Scientist: The target is a DUF7344 domain-containing protein from Halomicroarcula laminariae: MTDQAIGYGPLFSVLAHPRRRALVVLLAIAPEGSLDLATAAHVLAVLEDGSGVSTKQVRNVRTSLKRSHQAPLQTADIVEYGTSRLERGPRFGAAVRAIAHAAEKPQTQQ

The starting binder is an antibody Fv: VH: QVQLVQSGAEVKKPGSSVKVSCKASGYTDTDGKVNWVRQAPGQGLEWMGRVIPKNGTTDYAEKFKKRVTITADKSTSTAYMELSSLRSEDTAVYYCARRNVGGGYREYWGQGTLVTVSS VL: EIVLTQSPDFQSVTPKEKVTITCSANSAVDMMYWYQQKPDQSPKLWVHGTSKLASGVPSRFSGSGSGTDFTLTINSLEAEDAATYYCHHYSYGSRTFGGGTKVEIK

How does it sit?

Colleague: Structures and outcomes here are computed predictions, not measurements. Numbering is sequential along each chain; HC and LC mark the binder's heavy and light chains, and unmarked residues are the target's.

HC D31 and HC I52 meet the helix around Q70 and Q74, while the HC CDR3 loop covers strand residues E80, Y81 and E87. Salt bridges join HC K33 to D77 and E80, LC R95 to D77, and LC D30 to R97.

Scientist: HC D29 hydrogen-bonds to T83, and HC I52 rests against Q74. HC D29S + HC I52S: keep or toss?

Colleague: Toss; predicted binding is far worse. The variant has no reliable pose, so contacts cannot explain why.

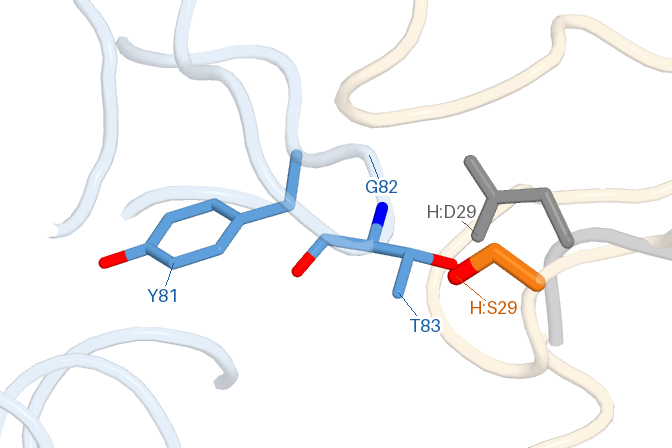
HC D29S overlaid on the earlier pose, with the old side chain gray, the new one orange, and target Y81, G82 and T83 blue. In every panel, a dashed line is a polar contact in that particular model; the discussion ignores those that don't recur across predictions.

Scientist: HC V101 lies against E80, Y81, G82 and E87, and LC S91 grazes R91. Is HC V101A + LC S91W stronger, weaker or unchanged?

Colleague: Weaker, as modelled. Alanine loses G82, and tryptophan only brushes I6 and R91. Hydrogen bonds to T83 and E32 also disappear elsewhere, suggesting a looser fit.

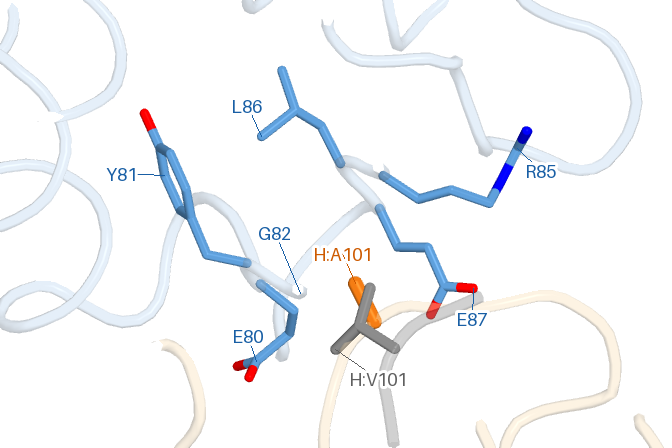
HC V101A beside target E80, Y81, G82 and E87.

Scientist: HC R99 has no stable contact, and HC G102 bonds to E87 through its backbone. Does HC R99T + HC G102D weaken or strengthen the grip?

Colleague: It strengthens the predicted grip and becomes the baseline. Threonine makes no lasting contact, but aspartate hydrogen-bonds to the backbone of T83, S84 and R85 and the side chains of T83 and S84. LC K52 also pairs with E87. Backbone amides and hydroxyls suit a carboxylate, which may explain the gain, though this trial doesn't separate the substitutions.

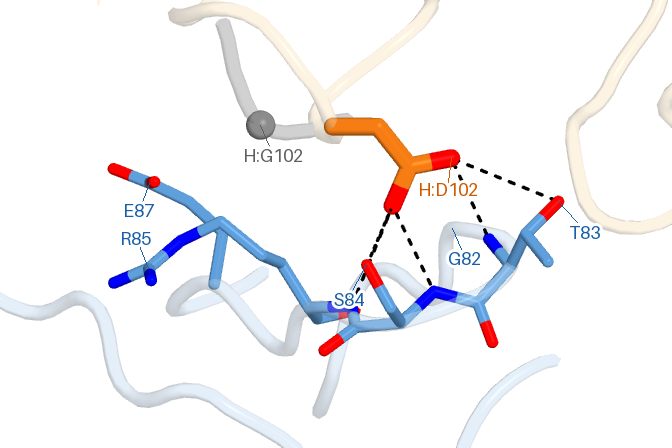
HC G102D beside target T83, S84 and R85.

Scientist: HC G32 skims Q74 and Y81, and HC N55 skims A71 and T75. What is expected of HC G32L + HC N55Q?

Colleague: Binding is likely impaired relative to the baseline. Glutamine settles against A71, but leucine only grazes Y81 and G82, and HC D31 loses its bonds to K66, Q70 and Q74. Replacing the flexible glycine may distort that binder loop.

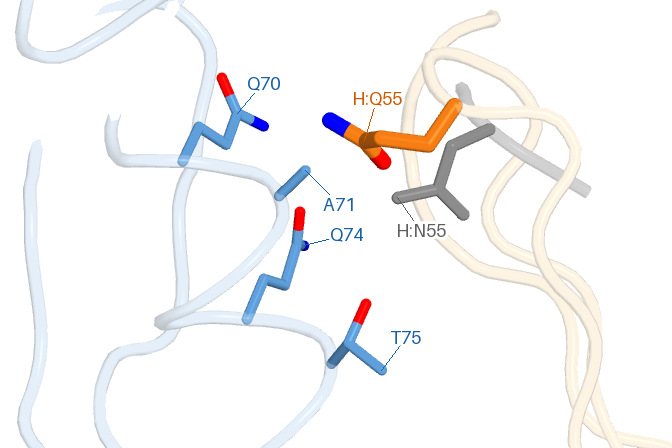
HC N55Q beside target A71 and T75.

Scientist: HC K33 holds Q74, D77 and E80, while HC T99 has no steady partner. How does HC K33V + HC T99S fare?

Colleague: It fares worse in the prediction. Valine only brushes Q74, and serine E80. The likely cost is removing a positive charge between two target acids.

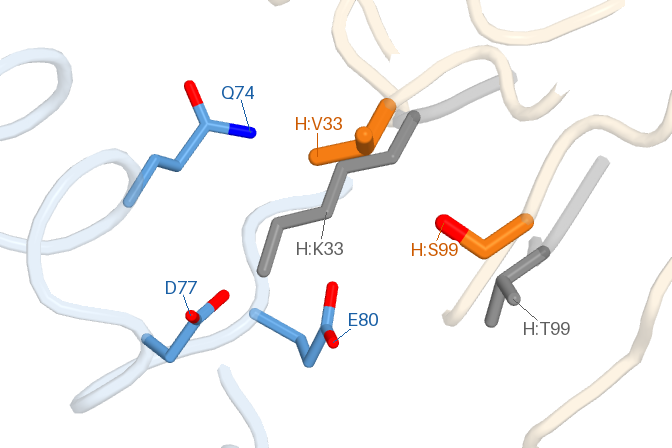
HC K33V + HC T99S beside target Q74, D77 and E80.

Scientist: HC I52 now rests on Q74 and T75, and HC Y105 on E87. Keep or toss HC I52S + HC Y105H?

Colleague: Toss; computed binding worsens sharply. Histidine keeps E87 and adds a hydrogen bond, but serine loses the helix, and HC D31 loses bonds to K66 and Q70. Both trials containing HC I52S fall far, hinting that isoleucine's bulk matters, though neither isolates it.

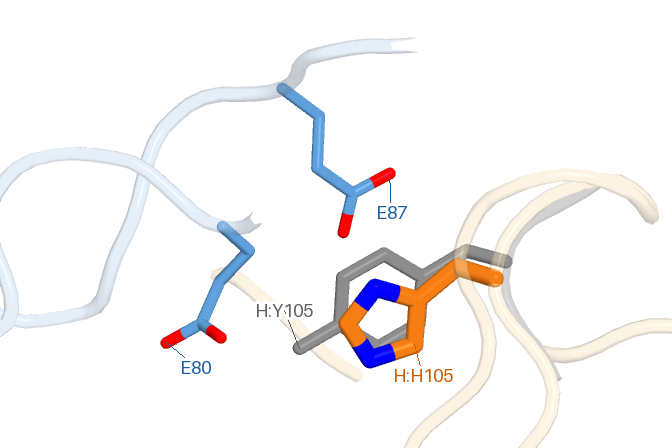
HC Y105H beside target E80 and E87.

Scientist: HC N55 lightly touches A71 and T75, and LC Y90 leans on P90. Which bin for HC N55F + LC Y90G: stronger, weaker or no change?

Colleague: A stronger predicted binder, and the new baseline. Phenylalanine lies against Q70 and A71, and HC T57 settles onto T75, although HC K33 lets go of Q74. Glycine merely skims P90 and R91. Nonpolar cover over the small A71 plausibly helps, but either substitution could contribute.

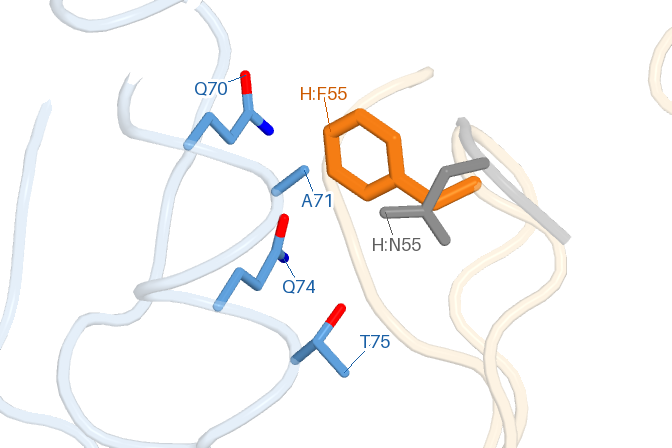
HC N55F beside target Q70, A71 and T75.

Scientist: HC F55 covers Q70 and A71, and LC R95 pairs with D77. Does HC F55G + LC R95A tighten or loosen the grip?

Colleague: It loosens the modelled grip. Neither new residue holds the target. A new backbone bond from LC Y92 to D77 apparently cannot replace the lost packing and salt bridge.

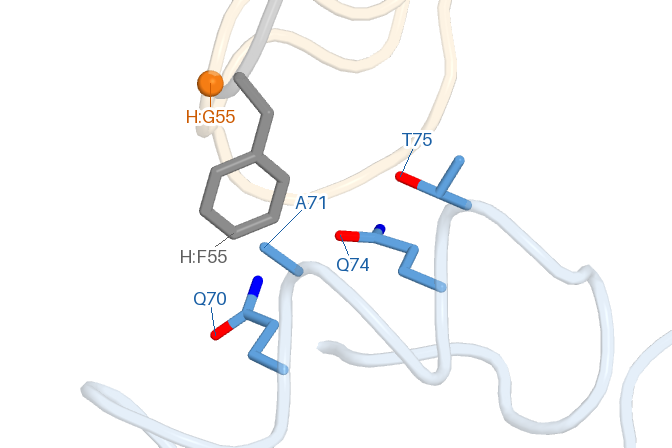
HC F55G beside target Q70 and A71.

Scientist: LC K52 bonds to the E32 backbone and pairs with E87, while LC G93 has no regular contact. What is the outlook for LC K52R + LC G93R?

Colleague: Likely comparable, so the baseline stays. LC R52 keeps both interactions, as its charge would suggest, and leans on E32. LC R93 reaches D3 and Q4, without evident net benefit.

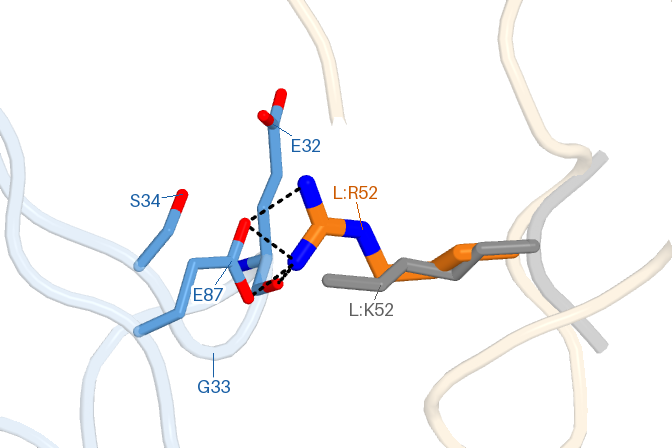
LC K52R beside target E32 and E87.

Scientist: HC D102 bonds to T83, S84 and R85, and LC G90 skims P90 and R91. How does HC D102G + LC G90Y compare?

Colleague: It is predicted to fare worse. Tyrosine regains P90, but glycine only grazes R85. Losing the aspartate's hydrogen bonds is a likely cause, though the returning tyrosine may also matter.

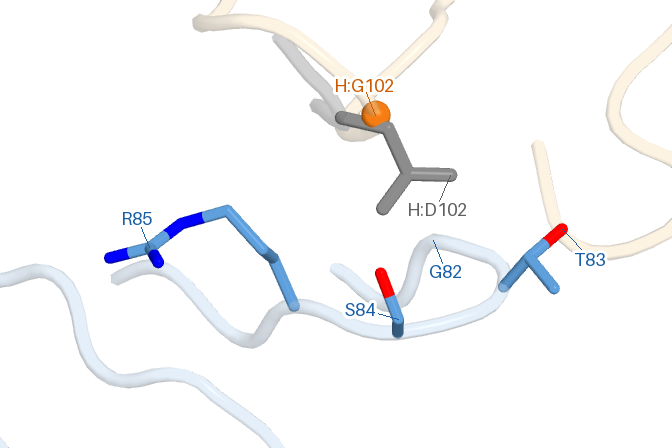
HC D102G beside target T83, S84 and R85.

Scientist: HC V101 sits against Y81 and E87, and LC G90 brushes P90 and R91. HC V101K + LC G90A: keep or toss?

Colleague: Toss; expected binding is much worse. Lysine pairs with E80 and alanine meets P90, but the valine's packing goes, along with the bridge from LC K52 to E87. A long, charged side chain may fit poorly here despite finding a partner.

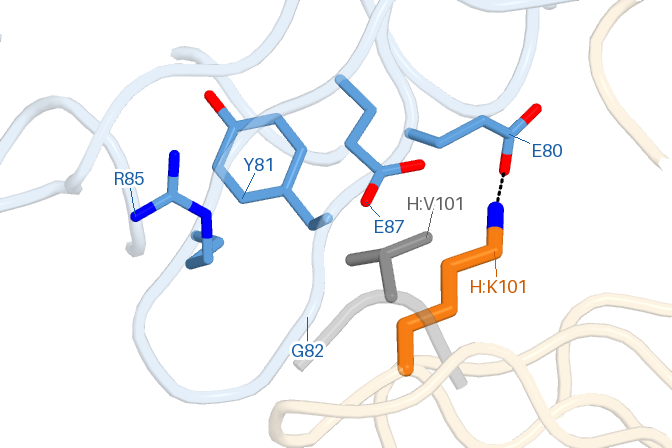
HC V101K beside target E80, Y81 and E87.

Scientist: HC D102 holds the turn around T83, and LC Y92 grazes R91. Is HC D102F + LC Y92T stronger, weaker or unchanged?

Colleague: Weaker, by prediction. Threonine still grazes R91, while phenylalanine finds no stable contact. Its ring cannot reproduce the aspartate's hydrogen bonds, which probably explains the drop.

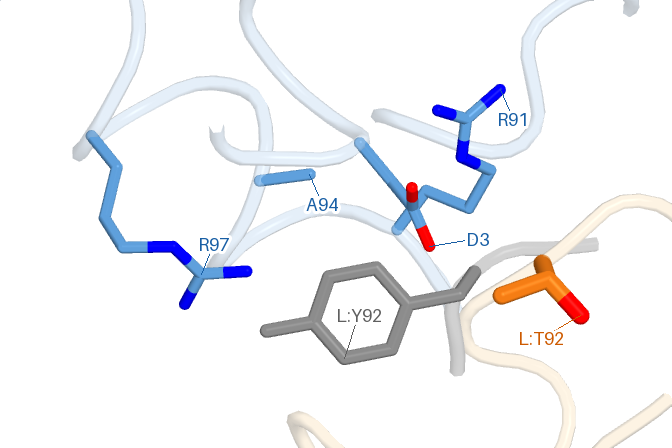
LC Y92T beside target R91, A94 and R97.

Scientist: HC D31 pairs with K66, bonds to Q70 and Q74, and touches Y81 and G82. HC Y105 rests on E87. What does HC D31Q + HC Y105R do to the grip?

Colleague: The computed grip is essentially unchanged, and the baseline stays. Glutamine keeps everything except the K66 bridge. Arginine pairs with E87 as LC K52 loses it, so gains and losses may balance.

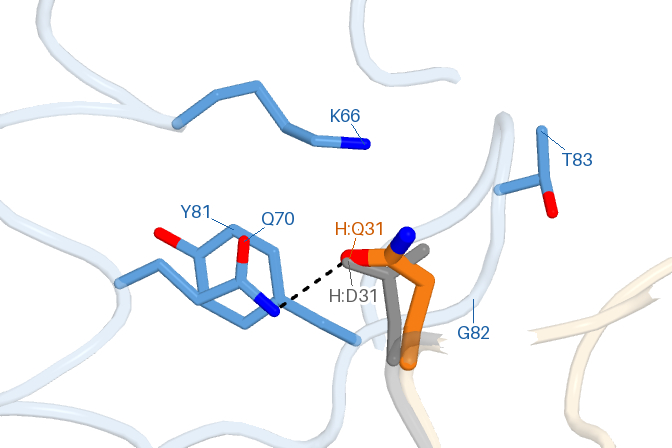
HC D31Q beside target K66, Q70 and Y81.

Scientist: HC G32 skims Q74 and Y81, and HC T57 hydrogen-bonds to T75. What is expected of HC G32K + HC T57I?

Colleague: Binding is likely impaired severely. Lysine reaches G82 and T83, but isoleucine loses the T75 bond. HC D31 again loses its bonds to K66, Q70 and Q74, as in the trial with HC G32L, suggesting that this loop depends on glycine.

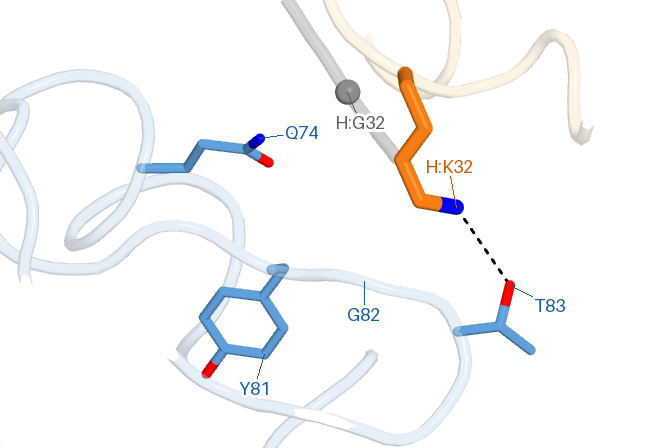
HC G32K beside target Y81, G82 and T83.

Scientist: HC Y27 now has no steady contact, and HC F55 covers Q70 and A71. How does HC Y27I + HC F55L fare?

Colleague: About equally in the prediction, so neither is carried forward. Isoleucine stays unengaged and leucine keeps A71, so an aromatic ring may be unnecessary there.

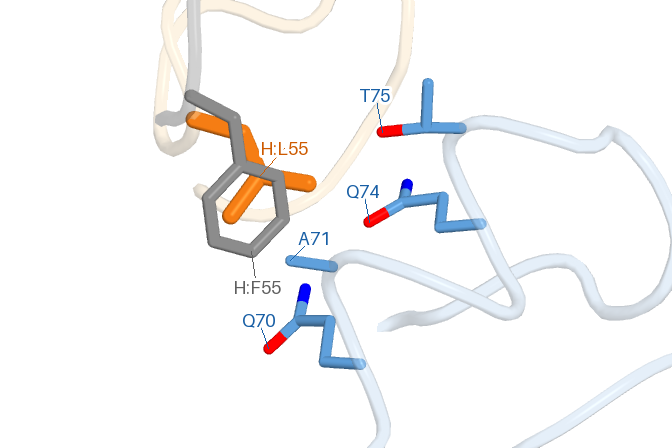
HC F55L beside target Q70 and A71.

Scientist: Which design is best overall?

Colleague: The one with HC N55F + HC R99T + HC G102D + LC Y90G, predicted to bind far better than the start, with a confidently modelled interface: VH: QVQLVQSGAEVKKPGSSVKVSCKASGYTDTDGKVNWVRQAPGQGLEWMGRVIPKFGTTDYAEKFKKRVTITADKSTSTAYMELSSLRSEDTAVYYCARTNVDGGYREYWGQGTLVTVSS VL: EIVLTQSPDFQSVTPKEKVTITCSANSAVDMMYWYQQKPDQSPKLWVHGTSKLASGVPSRFSGSGSGTDFTLTINSLEAEDAATYYCHHGSYGSRTFGGGTKVEIK

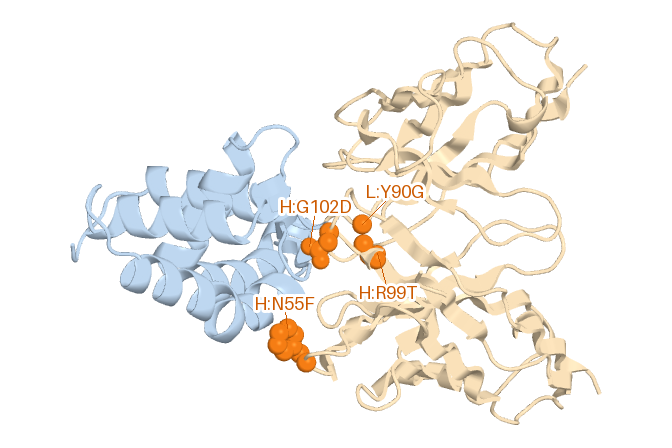
The final complex, with the target pale blue, the binder pale orange, and side chains that differ from the start as orange spheres.

Scientist: What does this target want from a binder?

Colleague: The substitutions come in pairs, so individual preferences are inferences. The predictions favor aspartate at HC 102 for the turn from T83 to R85, with valine at HC 101 against Y81 and E87. Along the helix they favor nonpolar bulk, from HC I52 and phenylalanine or leucine at HC 55, plus hydrogen bonds from HC T57 and aspartate or glutamine at HC 31. Positive side chains at HC 33, LC 95 and LC 52 suit the acidic D77, E80 and E87.

They disfavor bulky replacements for HC G32, shrinking the nonpolar contacts, lysine at HC 101, and removing the partners of D77 or the T83 turn. A new contact seldom appears to pay when it displaces established ones.